The target is subunit R of a bacterial restriction endonuclease, and the chain used here may be a single domain of it.

Target sequence: MKKSYSHYDYPDLKELAIDVVSTKLFTSITPLQPSDLLLQILSINQQLPLQSEKAKSELLITPILNELWQRNPKVFTYFSGYQFNVDTTRGLKGFCDYILCKKYNAVFIESPLCAVVEAKHNQDLLDAVPQCAAEMYAAQLFNEQQGNNIQNIYGIVTTGYDWLFLKLTNQTLFVDNERYFLNNLADLLGCWQQIIDDI

Starting minibinder, 84 residues: QTLPEFIAEELADIADDAARMIEGFFANLGRIVFQSVFLGDSPGELADKIERHTENFLAQFAKQLVDAFKELYENAQEYARAAS

This is the structural model for those sequences.
Amino acid sequence: MKKSYSHYDYPDLKELAIDVVSTKLFTSITPLQPSDLLLQILSINQQLPLQSEKAKSELLITPILNELWQRNPKVFTYFSGYQFNVDTTRGLKGFCDYILCKKYNAVFIESPLCAVVEAKHNQDLLDAVPQCAAEMYAAQLFNEQQGNNIQNIYGIVTTGYDWLFLKLTNQTLFVDNERYFLNNLADLLGCWQQIIDDI
Amino acid sequence: QTLPEFIAEELADIADDAARMIEGFFANLGRIVFQSVFLGDSPGELADKIERHTENFLAQFAKQLVDAFKELYENAQEYARAAS
């Protein structure tokens, strides 16, 4: 029996009846020019030590989520470091680094949940896909239990510098076969905006 | 591994999870304040959001501790039976 999301591996996704497919998630990207504020924040933050997952979350990932939030008023909110226990018997429990929620003014988790972000330090992002997928599946199950199903749950695995996007539709996990990078921020924000437009 | 060692490890895990929940509580307070400034909330609106967040956290925290200790107890009983 799995202890938590972090103990999920690729074979475990089969036990959730999840089919994993590698594909190009973003066939056309409209680059989104970052605000001057975001550019200044990231420029300052990259001068600080970025040698832990927590540092990358606070200094690289959160500023990007705040940019997306302020650009999309009344569309969504997010929660950070949230304990999200949905089915302890299958190990669908533990902490999600970020959970995005469509109820934009929520002060606690409310359905529908639309995305999860899993922060990593210096790991191969593909190794974190099973954990992120388990969190995405738990979000889908949570929505189902609340009667607020949505078509797609998105997942993002990132170090803050490189970003790998996932999409769970029904029982199919689509894993993007391309990565996006902080040093091409306009394309990264463009991918994110497509996700936000679809939630 | 002995039964006391098993229990000590489980208690450490419970303490770690509790600490992470508390960290999350304050991180989300920071988010609430940030968003309230951007939205132009009145002091009363901000206070209401903080109150709701705190009430929800306290309920979740209590439930998590109770559930975690129930699970520890059940696992300790199972461990003791397997060792006998």
């Amino acid at each position: 029996m799995k202890k938590s999301y972090s103990h999920y591996d690729y074979p475990d996704l089969k036990e959730l009846a999840i089919d994993v497919v590698s594909t190009k998630l973003f066939t056309s990207i409209t680059p989104l020019q970052p605000s001057d504020l975001l550019l200044q924040i990231l420029s300052i933050n990259q001068q600080l030590p970025l040698q832990s997952e927590k540092a990358k979350s606070e200094l690289l990932i959160t500023p990007i989520l705040n940019e997306l939030w302020q650009r999309n008023p009344k569309v969504f909110t997010y929660f950070s470091g949230y304990q999200f226990n949905v089915d302890t018997t299958r190990g669908l429990k533990g902490f999600c680094d970020y959970i995005l929620c469509k109820k934009y003014n929520a002060v606690f988790i409310e359905s529908p949940l639309c995305a999860v972000v899993e922060a990593k330090h210096n790991q191969d992002l593909l190794d974190a896909v099973p954990q992120c997928a388990a969190e995405m599946y738990a979000a889908q199950l949570f929505n189902e239990q609340q009667g607020n199903n949505i078509q797609n749950i998105y997942g993002i695995v990132t170090t803050g510098y490189d970003w790998l996007f996932l999409k769970l539709t029904n029982q199919t996990l689509f894993v993007d076969n391309e990565r996006y990078f902080l040093n091409n921020l306009a394309d990264l924000l463009g991918c994110w905006q497509q996700i936000i437009d679809d939630i | 591994q002995t039964l006391p060692e098993f229990i000590a490890e489980e208690l450490a895990d419970i303490a770690d999870d509790a600490a992470r929940m508390i960290e999350g509580f304050f991180a989300n307070l920071g988010r609430i304040v940030f968003q309230s400034v951007f939205l132009g909330d009145s002091p009363g609106e901000l206070a209401d959001k903080i109150e709701r967040h705190t009430e929800n956290f306290l309920a979740q925290f209590a439930k998590q501790l109770v559930d975690a200790f129930k699970e520890l107890y059940e696992n300790a009983q199972e461990y003791a039976r397997a060792a006998s």

The site includes a target strand running from Thr77 to Ser80, a helix carrying Asn66, Trp69 and Gln70, and loops that present Tyr82, Gln83, Phe95, Val107 and Phe108. The binder lays two helices against this surface. Nothing here is assayed: the structures and all effects on binding are a model's predictions. Each step is compared with the parent sequence, meaning the best design up to that point.

## Step 1: R20F

Arg20, on the binder's first helix, rests against target Phe95 and is replaced by phenylalanine. Predicted affinity decreases sharply, and the edit is dropped. The model cannot place the variant reliably. An aromatic pair looks reasonable, but Phe95 may prefer arginine's long, positively charged side chain.

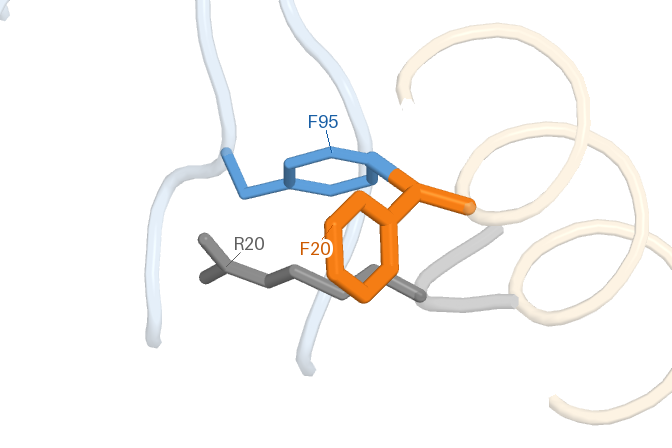
R20F beside target Phe95, with the old side chain in gray, the new one in orange and target residues in blue. Throughout, dashed lines are the polar contacts of just the one model drawn; the text follows the consensus of the predictions, so the two can differ.

## Step 2: Q64N

On the binder's second helix, Gln64 touches target Gln83 and hydrogen-bonds to target Asn85. With asparagine, predicted affinity increases, and Q64N enters the parent sequence. Asn64 both touches Gln83 and hydrogen-bonds to it, while binder Gln60 loses its bond to target Tyr82. The shorter amide probably suits the distance to Gln83.

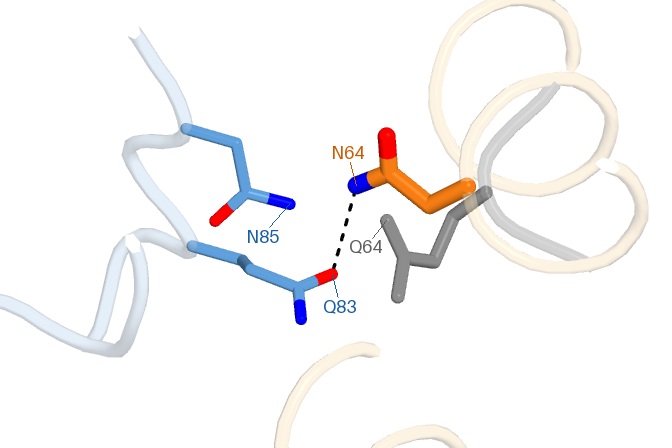
Q64N with target Gln83 and Asn85.

## Step 3: N56I

Isoleucine replaces binder Asn56, a second-helix residue lying against target Phe108. Predicted affinity is about the same, so the parent sequence stays. Ile56 meets the same ring and nothing new, suggesting that hydrophobicity alone adds little here.

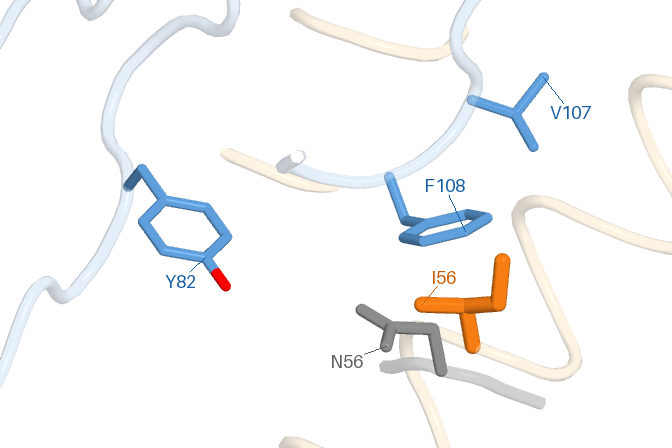
N56I near target Tyr82, Val107 and Phe108.

## Step 4: R20I

This edit swaps binder Arg20, in contact with target Phe95, for isoleucine. The result is a large decrease in predicted affinity, with no dependable bound structure, and Arg20 stays. Since aromatic and aliphatic replacements both fare badly, arginine's charge or reach probably matters.

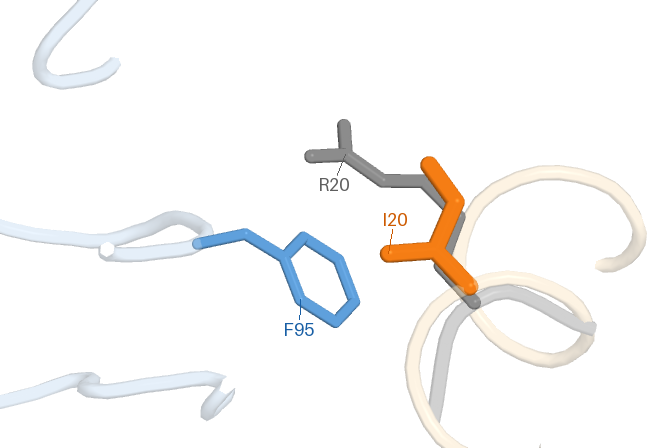
R20I overlaid on the parent's pose, beside target Phe95.

## Step 5: R31D

Arg31, on the binder's first helix, hydrogen-bonds to target Thr77 and the Tyr78 backbone, and lies along target Tyr78 and Phe79. With aspartate, predicted affinity decreases steeply, and the edit is set aside. The model finds no convincing complex. A short acidic side chain likely cannot reach the strand or replace arginine as a hydrogen-bond donor.

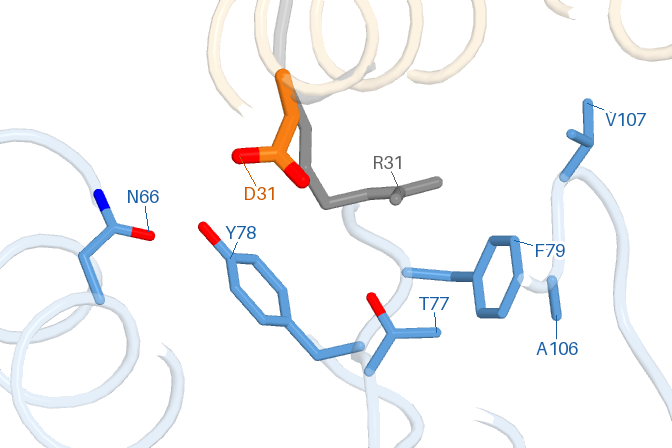
R31D overlaid on the parent's pose, with target Thr77, Tyr78, Phe79 and their neighbours.

## Step 6: A27L and N56R

Binder Ala27, on the first helix, only grazes target Ser80, while binder Asn56 contacts target Phe108. They become leucine and arginine. Predicted affinity increases, and both edits carry forward.

Leu27 now sits against Ser80, and Arg56 keeps the Phe108 contact. Binder Arg31 gains a hydrogen bond to the backbone of target Ala106 but leaves target Phe79, and binder His53 no longer rests on target Val107. Fuller packing at Ser80 may help, though neither edit can be credited separately.

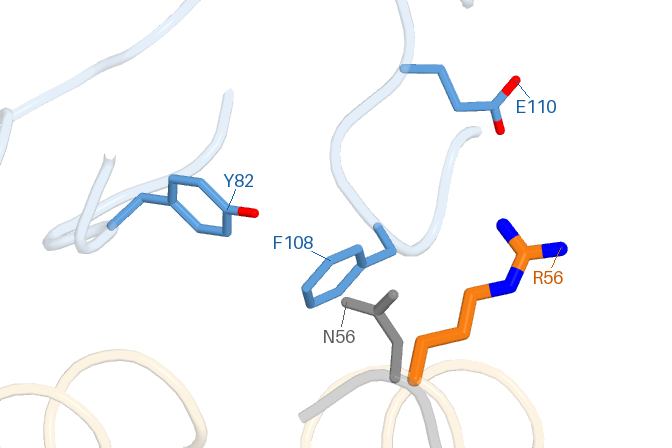
N56R with target Tyr82, Phe108 and Glu110.

## Step 7: N28I

Asn28, on the binder's first helix, touches target Phe79 and Ser80 and hydrogen-bonds to the Ser80 backbone. Isoleucine decreases predicted affinity greatly and is not kept. The variant's placement is uncertain, but a branched hydrocarbon cannot make that bond and may leave a backbone group buried without a partner.

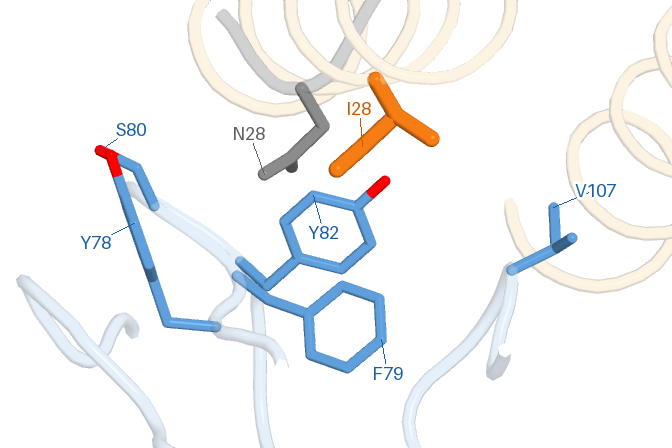
N28I among target Tyr78, Phe79, Ser80, Tyr82 and Val107.

## Step 8: L39I

Leu39, late in the binder's first helix, leans on target Trp69. When it becomes isoleucine, predicted affinity decreases, so leucine remains. Ile39 still touches Trp69, and binder His53 regains its packing with target Val107, so the contacts do not explain the loss. Branching nearer the backbone may suit the helix less well.

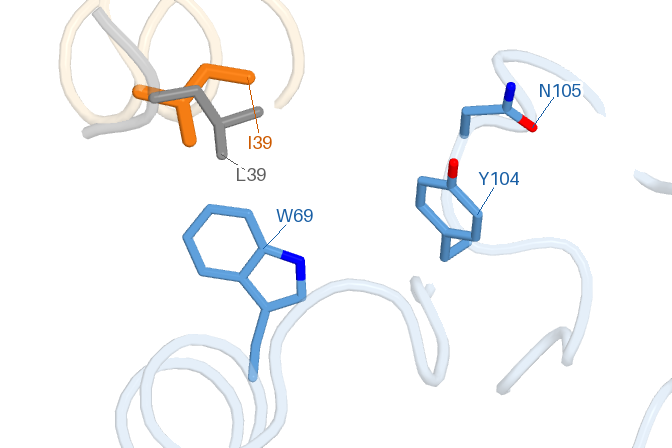
L39I with target Trp69, Tyr104 and Asn105.

## Step 9: I32Y

Tyrosine takes the place of binder Ile32, a first-helix residue touching target Val107. Predicted affinity decreases sharply, leaving the parent sequence as it is. No reliable binding mode emerges, perhaps because the large ring does not fit the space beside Val107.

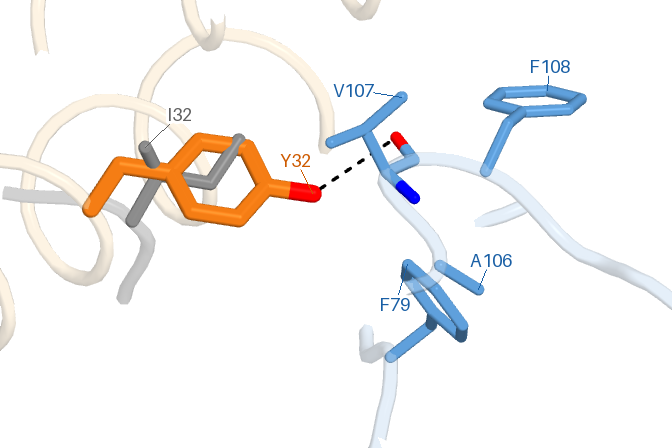
I32Y near target Phe79, Ala106, Val107 and Phe108.

## Step 10: Q35M

Gln35, on the binder's first helix, lies against target Trp69 and hydrogen-bonds to target Thr77. Methionine brings a large decrease in predicted affinity and is discarded. The complex cannot be modelled with confidence. Methionine is similar in size but lacks the amide, which suggests that polarity matters here.

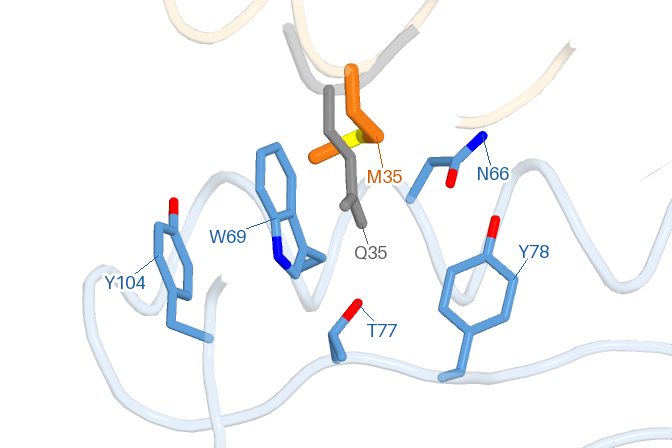
Q35M overlaid on the parent's pose, with target Trp69, Thr77 and nearby residues.

## Step 11: R56W

Binder Arg56, which contacts target Phe108, becomes tryptophan. Predicted affinity increases, and this variant becomes the parent sequence.

Trp56 spans target Tyr82, Phe108 and Ile109. Binder Met21 and Asn28 also come against Tyr82, and binder Arg31 returns to target Phe79 while giving up its bond to target Ala106. Binder Asp13 loses its salt bridge to target Lys3, and binder Ile32 leaves target Val107. The broad indole probably outweighs these losses by bridging target loops that asparagine, isoleucine and arginine do not connect.

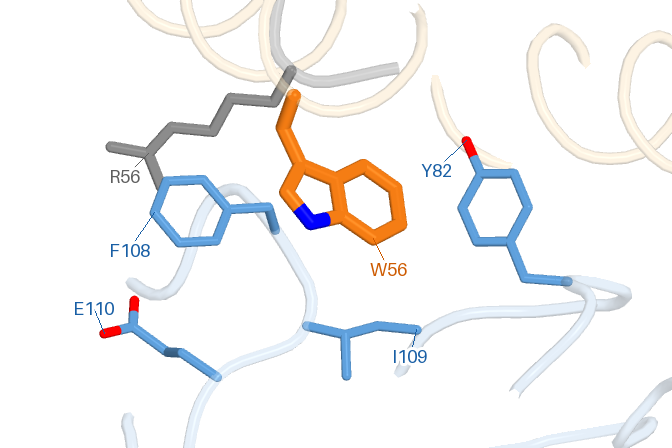
R56W with target Tyr82, Phe108, Ile109 and Glu110.

## Step 12: D17E and N28D

On the binder's first helix, Asp17 touches target Phe95, and Asn28 contacts target Phe79 and Tyr82 while bonding to the Ser80 backbone. With glutamate and aspartate in their places, predicted affinity decreases steeply, and neither is kept. The model settles on no clear arrangement. Losing the donor group of Asn28 would fit step 7, but D17E may also contribute.

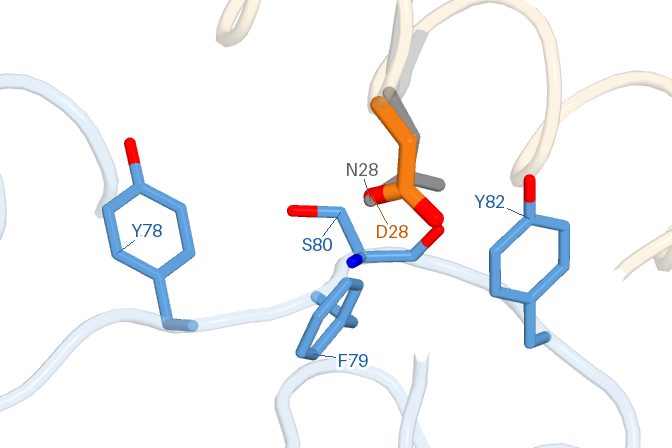
N28D overlaid on the parent's pose, with target Tyr78, Phe79, Ser80 and Tyr82.

## Step 13: L27M and E71S

Binder Leu27 has no consistent target contact in the current parent sequence, and binder Glu71, on the second helix, forms a salt bridge with target Lys93. Changing them to methionine and serine leaves predicted affinity essentially level, and the pair is not adopted.

Met27 only brushes target Lys54 and Ser80, Ser71 grazes target Lys2, and binder Phe34 gains contact with target Trp69. The salt bridge seems dispensable, unless the other changes offset its loss.

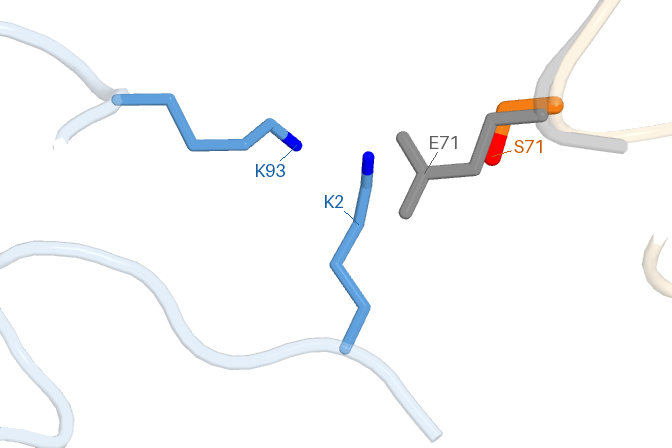
E71S with target Lys2 and Lys93.

## Step 14: H53N

His53, on the binder's second helix, sits against target Phe79 and Tyr82 and hydrogen-bonds to Tyr82 and the backbone of target Val107. Predicted affinity decreases with asparagine, so histidine stays.

Asn53 merely rests against Val107, and binder Met21, Asn28 and Phe57 all lose contact with Tyr82. Binder Arg31 gains backbone bonds to target Ala106 and Val107, and binder Phe34 meets target Asn66, apparently without compensating. The histidine ring likely holds Tyr82 where its neighbours can pack around it.

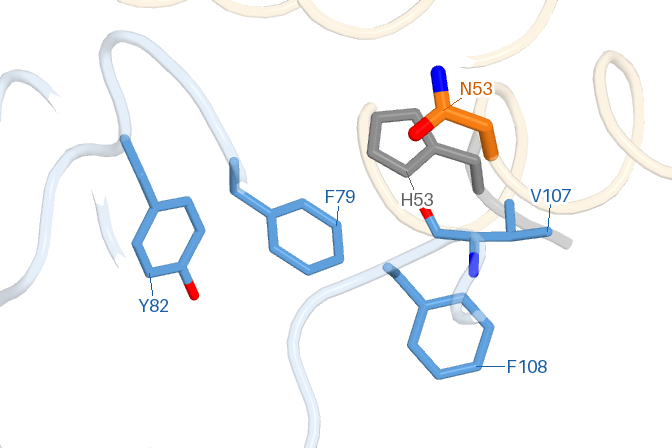
H53N among target Phe79, Tyr82, Val107 and Phe108.

## Step 15: W56H

Histidine replaces binder Trp56, which covers target Tyr82, Phe108 and Ile109. Predicted affinity decreases, and tryptophan is retained. His56 reaches only Phe108. Much of the interface reverts to its arrangement before step 11, with binder Met21 and Asn28 leaving Tyr82. The smaller ring appears unable to bridge the loops.

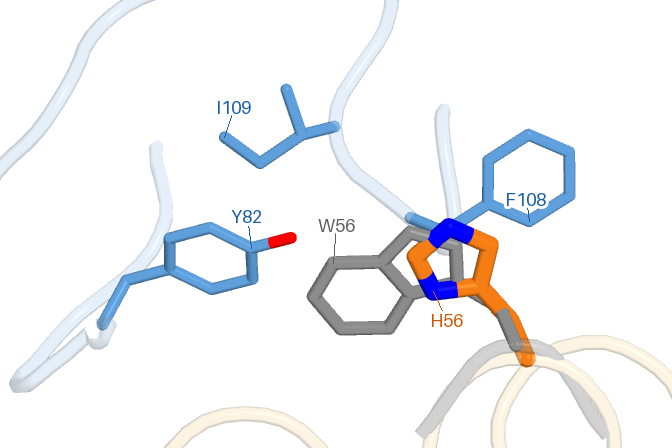
W56H with target Tyr82, Phe108 and Ile109.

## Step 16: Q35W and N64Y

Binder Gln35 touches target Trp69, and binder Asn64 hydrogen-bonds to target Gln83. With tryptophan and tyrosine substituted, predicted affinity decreases greatly, and both edits are dropped. There is no trustworthy complex to inspect. Either ring could crowd the interface, and although step 10 points to position 35 as sensitive, the effects cannot be separated.

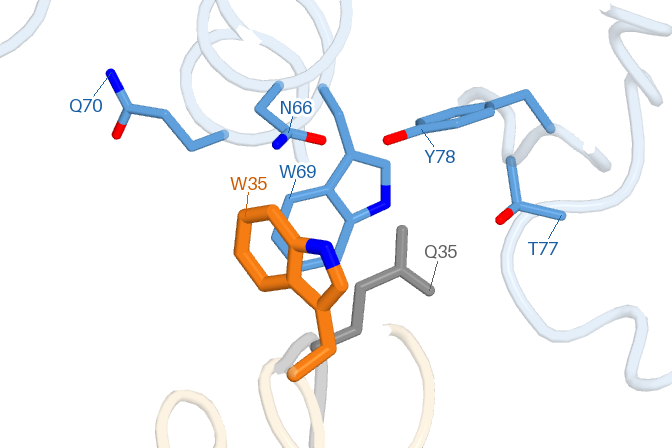
Q35W overlaid on the parent's pose, with target Asn66, Trp69, Gln70, Thr77 and Tyr78.

## Step 17: E10W

Glu10, early in the binder's first helix, makes only glancing contact with target Lys3. With tryptophan, predicted affinity is about unchanged, and the parent sequence stands. Trp10 finds no lasting partner, probably because it lies beyond the edge of the site.

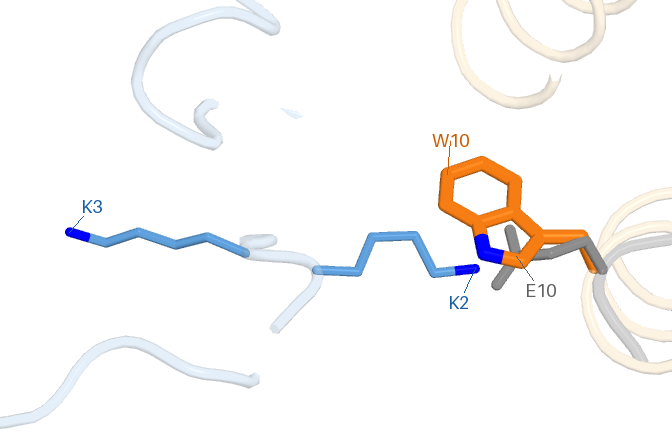
E10W near target Lys2 and Lys3.

## The best design and what the target favors

The best design is the variant from step 11, which differs from the start by A27L, N56W and Q64N. Its predicted affinity is far higher than the start's, and its interface is modelled with confidence.

Final sequence: QTLPEFIAEELADIADDAARMIEGFFLNLGRIVFQSVFLGDSPGELADKIERHTEWFLAQFAKNLVDAFKELYENAQEYARAAS

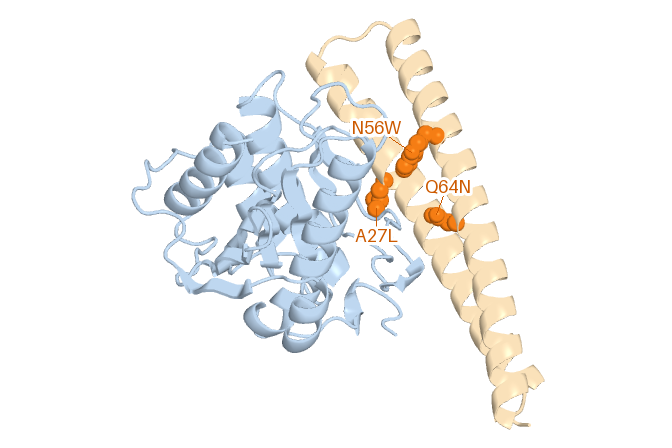
The whole final complex, with the target in pale blue, the binder in pale orange and side chains that differ from the start as orange spheres.

On the binder's first helix, the predictions favor polar side chains facing the target strand: Asn28 for the Ser80 backbone, Arg31 for Thr77 and the Tyr78 backbone, and Gln35 nearby against target Trp69. They also favor arginine at binder position 20 beside target Phe95, isoleucine over tyrosine at 32, and leucine over isoleucine at 39.

On the second helix, they favor His53 and a broad aromatic, Trp56, which together engage target Tyr82 and the loop from Val107 to Ile109. The short amide of binder Asn64 suits target Gln83. Binder positions 10, 27 and 71 appear more tolerant, though the last two are only tested in paired edits.

The predictions argue against hydrophobic replacements at binder positions 20, 28 and 35, a short acid at 31 and possibly at 28, and smaller side chains at 53 and 56. Although the site is rich in aromatic rings, added bulk is favored mainly where it reaches new target surface and leaves the polar contacts with the strand intact.